The target is a PilZ domain-containing protein from Sphingomonas.

Target sequence: MDTHSFGSDRATGGDDDHRHQQRVPIVMRARLRDRHSNKYDVRLLDLSVTGFRAEAHYSLDAGQIVWLAIPGMQGLEATIAWRHGLEIGCSFRQPLYPPVLEHIVKTLGH

Starting nanobody, numbered sequentially along the chain: EVQLLESGGGEVQPGGSLRLSCAASGFTFSKAEMSWYRQAPGKQREWVSTIFIDGGTVYAESVKGRFTISRDNAKNTLYLQMSSLRAEDTAVYYCAALYDPDWTDDEDGYFATQYWGQGTLVTVKP

Predicted structure:
């Protein structure tokens, strides 16, 4: 969806600085896989072009590589950057292009 | 065994059109996420467009409205229809496939590898 950038005031979620890393709150079940094809059912908390946060009831720790499953797409490779209690923060190996993130949000918003 | 062969590049005047093709073999094409990238001389490779396994499409802002990505799973072929071409579109265009060679689930690929074609040159004359 296009946003207006001209002098009229407009409501945007983007009062952030120059790097428009949009975090999209998403509360849904998602699946992670590890290098050995083990599957982990997690609750995805938010998503951005650089990564995601999830609630995971498993012994997944920082440094591990996982793949996030998105319907209709190849799995998205990420590294667990941190773990705090049940919450993990994961960084994608390559940042998503913004139109790809928009597509993922639409897919998950069904 | 994965092969991606681009064709359809050439010289064109500004405002003209070209249709690029990418013939694919060596993998299950219908389960691959397919993309076009381009690289102008002296620049980094730039993402152009992606068509997903479910047929959804996304485009870089610089080409949205002018380029159309499509696929024909029966012919194992990816296309890029380019119109309203500009000098800034001059580049080598690469076909890319993201595909899981160890695909064990019928629905999703998790350990996908990216494969690249050799490229086809598009030149938009000043």
């Amino acid at each position: 969806m296009d946003t207006h950038s001209f002098g009229s005031d407009r409501a945007t979620g983007g009062d952030d600085d120059h790097r428009h890393q949009q975090r999209v709150p998403i509360v849904m079940r998602a699946r992670l896989r590890d290098r050995h094809s083990n599957k982990y059912d997690v609750r995805l908390l938010d998503l951005s072009v650089t990564g995601f946060r999830a609630e995971a009831h498993y012994s997944l720790d920082a440094g591990q590589i996982v793949w996030l499953a998105i319907p209709g797409m190849q799995g998205l490779e990420a590294t667990i950057a941190w773990r705090h209690g049940l919450e993990i923060g994961c960084s994608f190996r390559q940042p998503l292009y913004p139109p790809v993130l928009e597509h993922i949000v639409k897919t998950l918003g069904h | 065994e994965v092969q991606l062969l681009e064709s359809g590049g050439g010289e064109v005047q500004p405002g003209g059109s070209l249709r690029l093709s990418c013939a694919a073999s060596g993998f299950t094409f219908s389960k691959a996420e397919m993309s076009w990238y381009r690289q102008a001389p002296g620049k980094q490779r730039e993402w152009v467009s992606t068509i997903f396994i479910d047929g959804g499409t996304v485009y870089a802002e610089s080409v949205k409205g002018r380029f159309t990505i499509s696929r024909d799973n029966a012919k194992n072929t990816l296309y890029l229809q380019m119109s309203s071409l500009r000098a800034e579109d001059t580049a080598v265009y690469y076909c890319a496939a993201l595909y899981d060679p160890d695909w064990t689930d019928d629905e999703d690929g998790y350990f996908a590898t990216q494969y690249w074609g050799q490229g086809t040159l598009v030149t938009v004359k000043p």

Every structure and binding change described here comes from a model's prediction of how well the two proteins fit together, and none was measured.

## Trial 1: Thr104Tyr

Thr104Tyr, in the nanobody's CDR3, was predicted to be neutral. Neither threonine nor tyrosine made a consistent contact with the target, so the added aromatic ring apparently had nothing to settle against. The starting design remained the current lead.

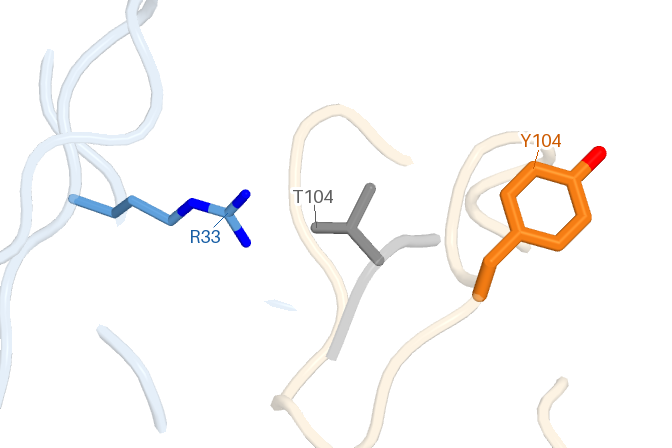
Thr104Tyr near target Arg33, with the old side chain in gray, the new one in orange and the target in blue. In every panel, a dashed line is a polar contact in that particular model; the text goes by what most predictions agree on, which may be fewer bonds.

## Trial 2: Trp103Tyr/Tyr110Gly

Computed binding went up with Trp103Tyr/Tyr110Gly, both in CDR3. Trp103 had lacked a stable partner, whereas Tyr103 rested against target Gln74. Tyr110 had lain against target Arg33 and Trp67, with a backbone hydrogen bond to the latter, but Gly110 only grazed Trp67. The pose shifted, and binder Gly109 and Ala112 lost their respective contacts with target Gly75 and Gln74.

Removing a bulky ring may have let the loop settle better, although the two changes cannot be credited separately. Both were carried forward in the current lead.

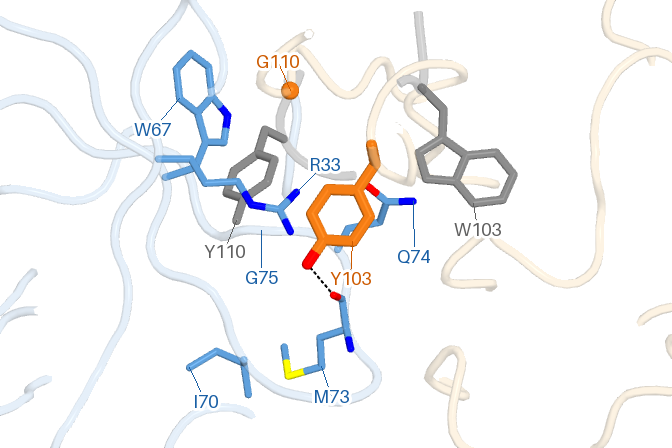
Trp103Tyr/Tyr110Gly with target Arg33, Trp67 and Gln74, the old binder laid onto the new pose.

## Trial 3: Phe52Tyr/Asp106Gln

Phe52Tyr/Asp106Gln ranked about level with the current lead and was not kept. In CDR2, Tyr52 retained phenylalanine's contacts with target Met73 and His103 but not Val100. In CDR3, Asp106 had made a backbone hydrogen bond to target Ser37, while Gln106 merely brushed target Arg31.

As the pose shifted, CDR2 lost further contacts and CDR3 gained some, including a backbone hydrogen bond from Asp108 to target Arg33. These gains and losses may have cancelled.

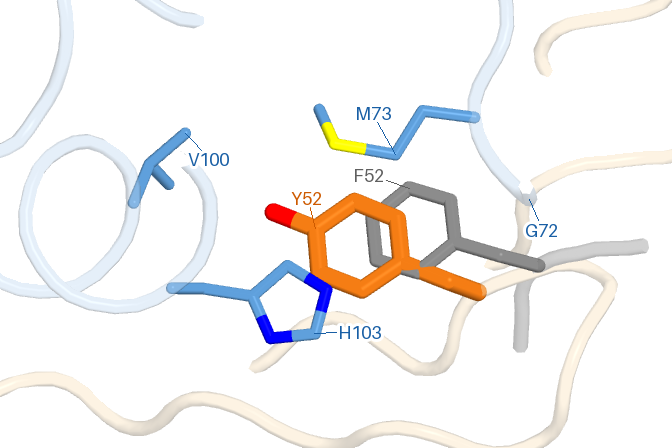
Phe52Tyr with target Gly72, Met73, Val100 and His103.

## Trial 4: Gly109Leu

The CDR3 change Gly109Leu was predicted to weaken binding and was dropped. Gly109 had hydrogen-bonded through its backbone to target Ser37. The variant could not be placed reliably on the target, so its contacts are unknown. Glycine allows backbone turns that other residues make poorly, and the loop may have needed that freedom.

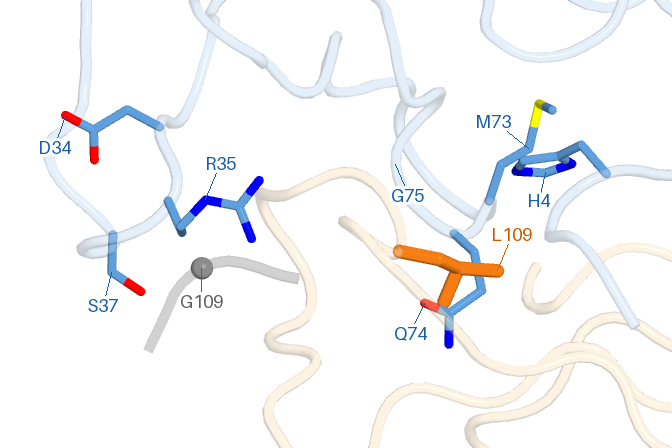
Gly109Leu laid onto the earlier design's pose, with target residues including Asp34, Arg35 and Ser37.

## Trial 5: Asp100Phe/Gly109Arg

Computed binding fell sharply with Asp100Phe/Gly109Arg, and the current lead stood. In CDR3, Asp100 had only skimmed target Gln74, while Gly109 supplied the backbone bond to target Ser37. No dependable pose emerged for the variant. A second large residue at 109 fitted the idea that glycine suited this site, but replacing the charged Asp100 with a hydrophobic ring could also have contributed.

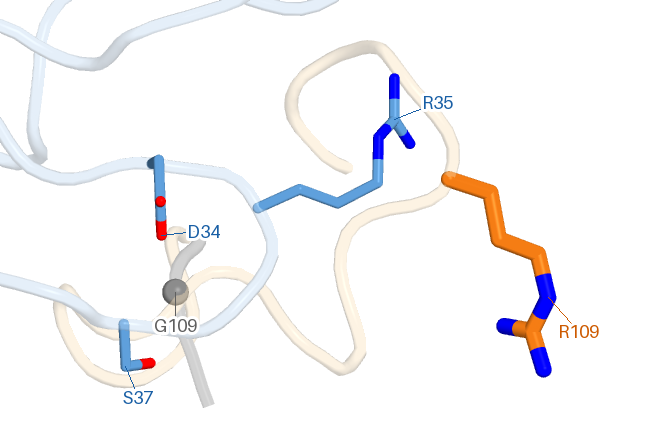
Gly109Arg laid onto the earlier design's pose, with target Asp34, Arg35 and Ser37.

## Trial 6: Glu33Thr

Glu33Thr, in CDR1, was strongly disfavored by the calculation. Glu33 had lain against target Met73 and Gln74 and hydrogen-bonded to the Gln74 backbone. With threonine, the binder's placement became uncertain. Threonine can form hydrogen bonds too, but its short, branched side chain probably could not span the same distance. Glutamate stayed.

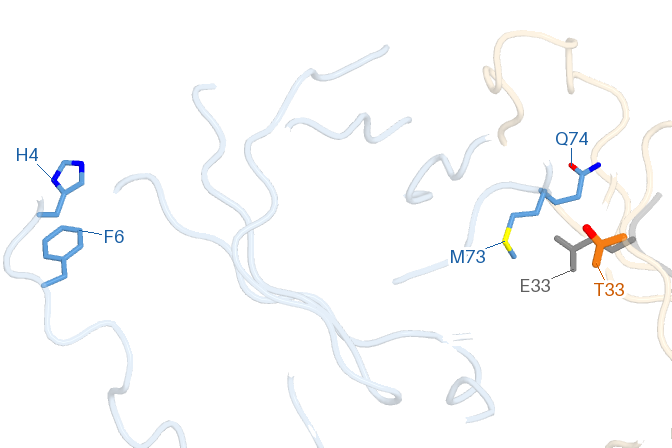
Glu33Thr with target His4, Phe6, Met73 and Gln74.

## Trial 7: Ala112Asn

Ala112Asn, in CDR3, left computed binding essentially unchanged and was not adopted. Alanine had made only glancing contact with target Thr3 and Gln74. Asparagine hydrogen-bonded to target Gln74 and the Gly75 backbone, and in the shifted pose binder Asp100 added a backbone bond to Gln74. Polar groups must give up water to pair with each other, which may explain why the new bonds brought no net gain.

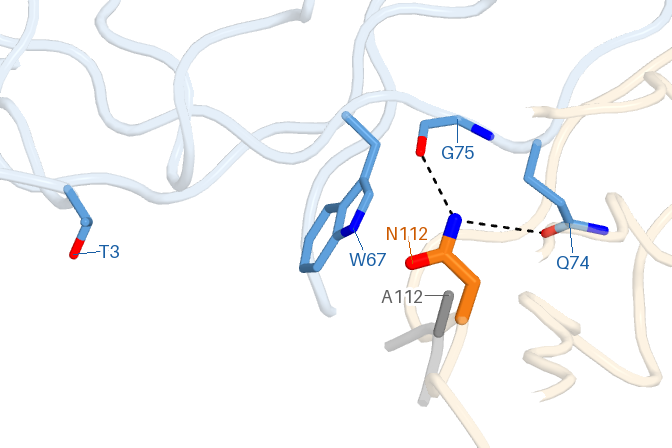
Ala112Asn with target Thr3, Trp67, Gln74 and Gly75.

## Trial 8: Val58Leu

Val58Leu, in CDR2, ranked far worse than the current lead. Valine had nestled against Pro99 and His103 on a target helix, whereas the leucine variant had no well-defined position on the target. Both residues are hydrophobic, but leucine is longer and branches farther from the backbone, so the site probably depended on valine's compact shape. Val58 was retained.

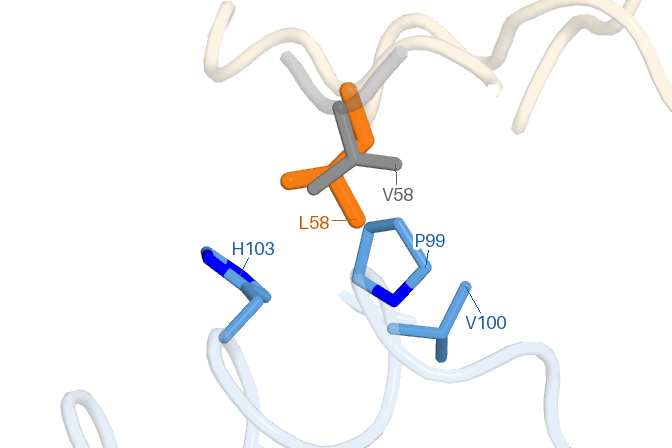
Val58Leu with target Pro99, Val100 and His103.

## Trial 9: Lys31Thr

The calculation was indifferent to Lys31Thr in CDR1. Although the pose shifted, threonine kept the backbone hydrogen bond to target Gln74 that lysine had made. A main-chain contact can survive a change of side chain, which probably explains the tolerance. The current lead kept Lys31.

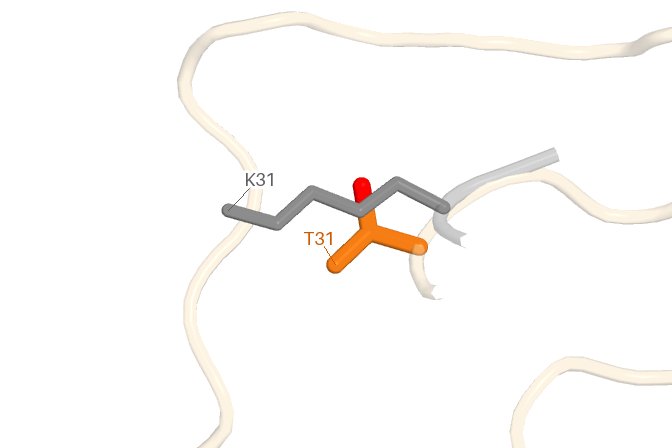
Lys31Thr, with no target residue close enough to be drawn.

## Trial 10: Glu107Gly

Glu107Gly, in CDR3, was predicted to strengthen binding greatly. Glu107 had made a backbone hydrogen bond to target Ser37, while glycine lightly touched target Arg33, Ala69, Ile70, Pro71 and Met73. The firmer gains lay nearby: binder Asp108 came against target Lys39 and formed a salt bridge, and the Gly110 backbone bonded to target Arg33. Binder Ile53 lost its packing against target Gly72.

Removing the side chain probably gave the loop the room and flexibility to position its other residues better. This variant became the current lead.

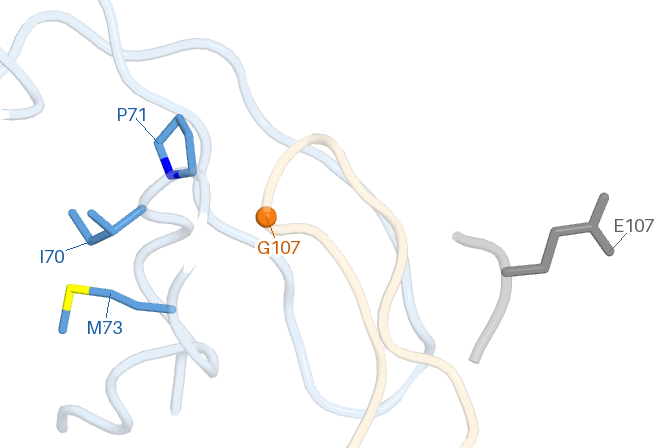
Glu107Gly with target Ile70, Pro71 and Met73, the old binder laid onto the new pose.

## Trial 11: Phe111Trp/Gln114Glu

Computed binding went down with the CDR3 pair Phe111Trp/Gln114Glu, and neither change was kept. Tryptophan leaned on target Arg35 and Trp67 as phenylalanine had, and position 114 had no lasting target contact before or after. Binder Asp106 even gained a salt bridge with target Arg31. The contacts do not explain this decline.

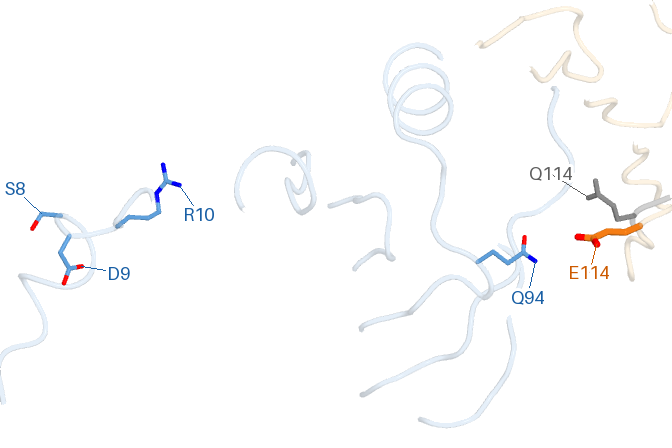
Gln114Glu with target Ser8, Asp9, Arg10 and Gln94.

## Trial 12: Tyr103Phe/Gly107Thr

Tyr103Phe/Gly107Thr, in CDR3, was predicted to be strongly deleterious. Tyr103 had hydrogen-bonded to the backbone of target Gly72 and rested on Gln74. In the shifted pose, Phe103 only grazed target Arg33, and Thr107 only target Ser37. Binder Asp106 took over the salt bridge to target Lys39 from Asp108, and Gly109 lost its backbone bond to target Arg33.

The missing hydroxyl, the added bulk at 107 or both could have unsettled the loop. The current lead was unchanged.

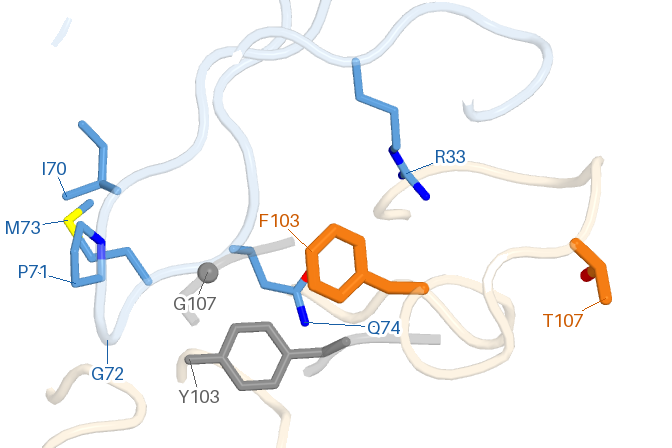
Tyr103Phe/Gly107Thr with target Arg33 and the stretch from Ile70 to Gln74.

## Trial 13: Gly109Phe

Gly109Phe ranked far worse and was set aside. The glycine backbone had bonded to target Arg33, but phenylalanine found no regular partner, and a new contact between binder Ala112 and target Gln74 did not compensate. Together with the leucine and arginine variants, this suggested that CDR3 could not hold its preferred shape with a large side chain at 109.

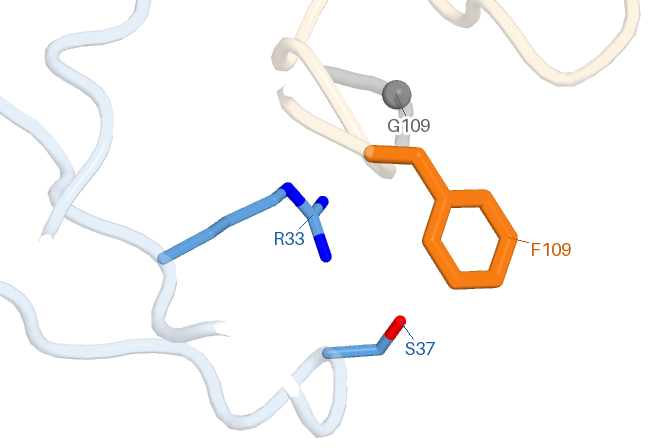
Gly109Phe with target Arg33 and Ser37.

## Trial 14: Phe52Pro/Asp105Ser

The calculation heavily disfavored Phe52Pro/Asp105Ser. In CDR2, Phe52 had spanned target Met73, Val100 and His103, whereas proline reached only Met73. In CDR3, Ser105 turned a faint contact with target Gly72 into a hydrogen bond between backbones. Losing the ring's contact with the target helix is a plausible cause, though the pair does not isolate it. Neither change was kept.

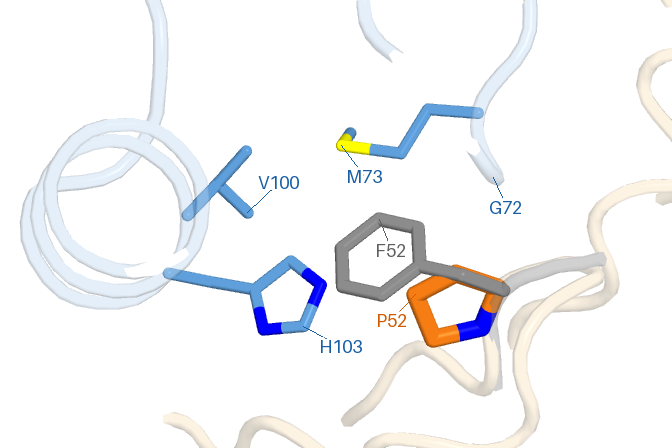
Phe52Pro with target Gly72, Met73, Val100 and His103.

## Trial 15: Glu33Pro

With Glu33Pro in CDR1, computed binding dropped steeply. The hydrogen bond to the backbone of target Gln74 disappeared, and the binder took a different pose, with proline against target His57 and Tyr58. Neither threonine nor proline offers a long polar arm, which supported the inference that Glu33 helped fix the binder's orientation. It stayed in the current lead.

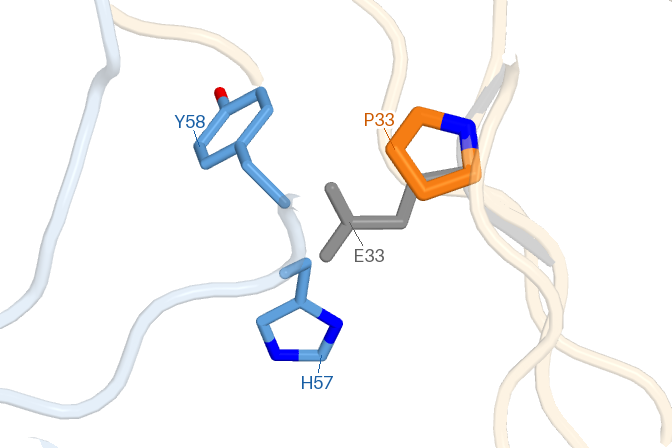
Glu33Pro with target His57 and Tyr58, the old binder laid onto the new pose.

## Trial 16: Leu98Asn/Gly110Phe

Leu98Asn/Gly110Phe, in CDR3, was predicted to weaken binding greatly and was discarded. Asn98 still lay against target Gln74 but lacked leucine's backbone bond to it. Phe110 recreated the contacts of the original Tyr110 with target Arg33 and Trp67. Meanwhile, binder positions 109 and 110 lost their backbone bonds to Arg33, and Gly109 bonded to target Gly75 again.

A ring at 110 may have drawn the loop back toward its starting arrangement, although the change at 98 could share responsibility.

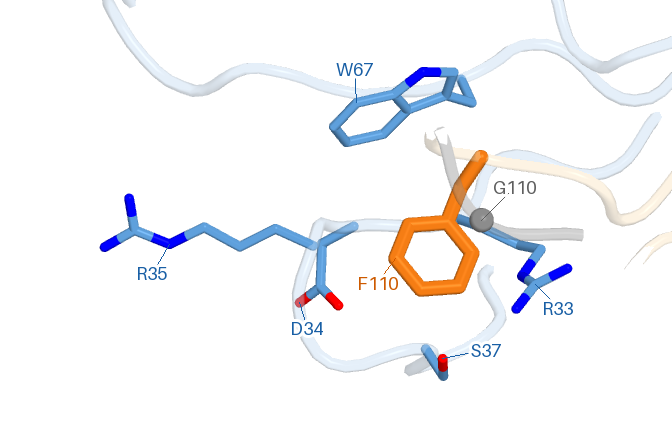
Gly110Phe with target residues including Arg33, Arg35 and Trp67.

## Trial 17: Phe52Leu

Phe52Leu ranked far below the current lead and was not taken forward. Leucine maintained contact with target Met73 and His103 but missed Val100. Binder Val58 picked up that contact and Ala112 met target Gln74, while Asp54 lost its backbone bond to target Gly72. This single change suggested that hydrophobicity alone was insufficient here, and that the broad, flat ring mattered.

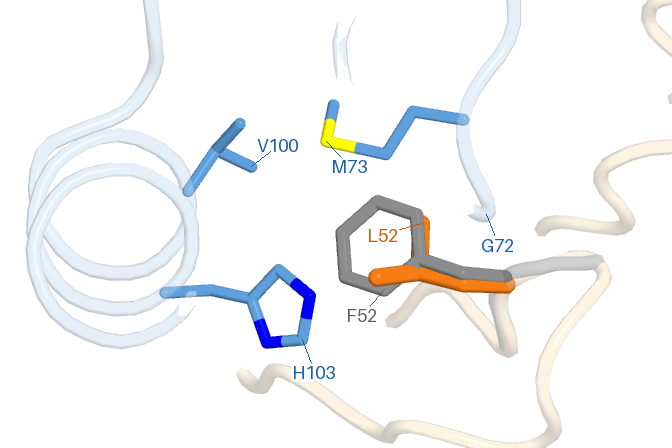
Phe52Leu with target Gly72, Met73, Val100 and His103.

## Trial 18: Tyr99Leu/Gly107Lys

The CDR3 pair Tyr99Leu/Gly107Lys was predicted to be highly deleterious. Tyr99 had only brushed target Gln74, and Gly107 had sat close to target Ile70, Pro71 and Met73. The variant yielded no trustworthy pose. Lysine may have crowded the loop, as glutamate and threonine may have done at 107, but a structural role for Tyr99 could not be excluded. The current lead stood.

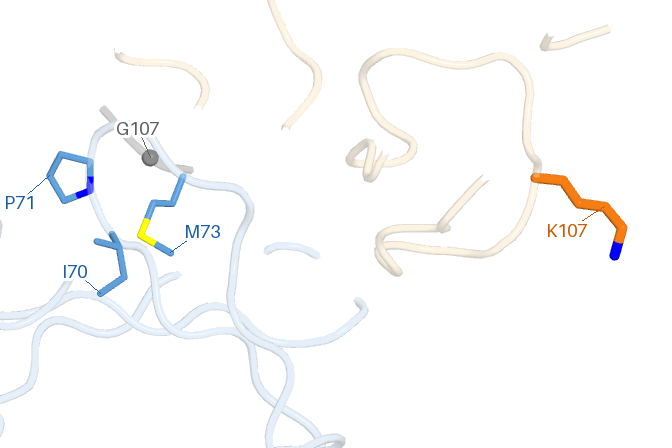
Gly107Lys laid onto the earlier design's pose, with target Ile70, Pro71 and Met73.

## Trial 19: Asp54Leu

Asp54Leu, in CDR2, was favored by the calculation and joined the current lead. Aspartate had both touched target Gly72 and bonded to it backbone to backbone, while leucine kept only the packing. Binder Ile53 regained its packing against Gly72, and Asp108 sat less closely against target Lys39 but kept the salt bridge. A nonpolar side chain may have suited this uncharged patch of target loop better than a carboxylate, which is costly to shield from water.

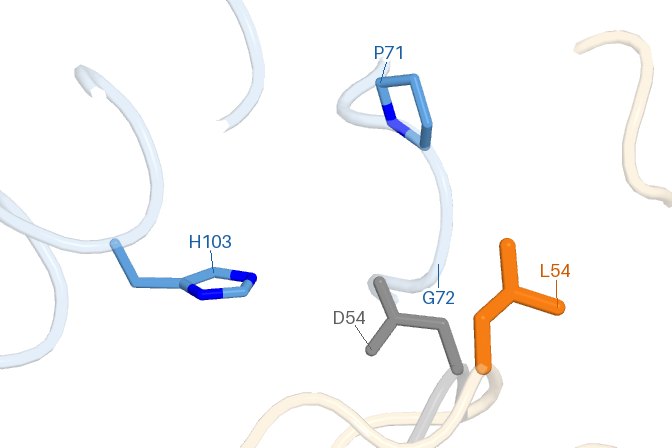
Asp54Leu with target Pro71, Gly72 and His103.

## The resulting design

The best design overall was Asp54Leu/Trp103Tyr/Glu107Gly/Tyr110Gly. It ranked far better than the starting nanobody, and its interface was predicted with confidence.

Final sequence: EVQLLESGGGEVQPGGSLRLSCAASGFTFSKAEMSWYRQAPGKQREWVSTIFILGGTVYAESVKGRFTISRDNAKNTLYLQMSSLRAEDTAVYYCAALYDPDYTDDGDGGFATQYWGQGTLVTVKP

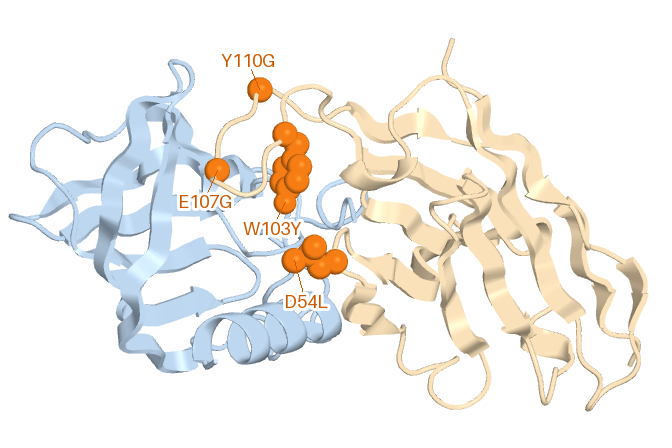
The whole final complex, with the target in pale blue, the binder in pale orange and the side chains that differ from the start as orange spheres.

## What the predictions favor against this target

The predictions favored a binder that surrounds the target's Gly72–Gln74 loop. Binder Glu33 provided a long polar side chain to reach its backbone, Lys31 and Ile53 bonded to the loop through their main chains, and Ile53, Leu54, Leu98 and Tyr103 covered it with hydrophobic or aromatic surface. At the target helix bearing Pro99, Val100 and His103, the preference was for an aromatic ring at binder position 52 and compact valine at 58. Framework Trp47 lay against target Tyr97 and Pro99 but was never varied.

In CDR3, the calculation favored glycines at 107, 109 and 110, with the evidence at 110 coming only from paired changes. Their backbones bonded to target Arg33, while acidic Asp108 paired with target Lys39 and aromatic Phe111 met target Trp67. The changes to avoid were adding bulk at those glycines, shortening Glu33, removing the ring at 52 and lengthening Val58. The substitutions tried at binder positions 31, 104 and 112 brought no predicted gain, even when they added hydrogen bonds.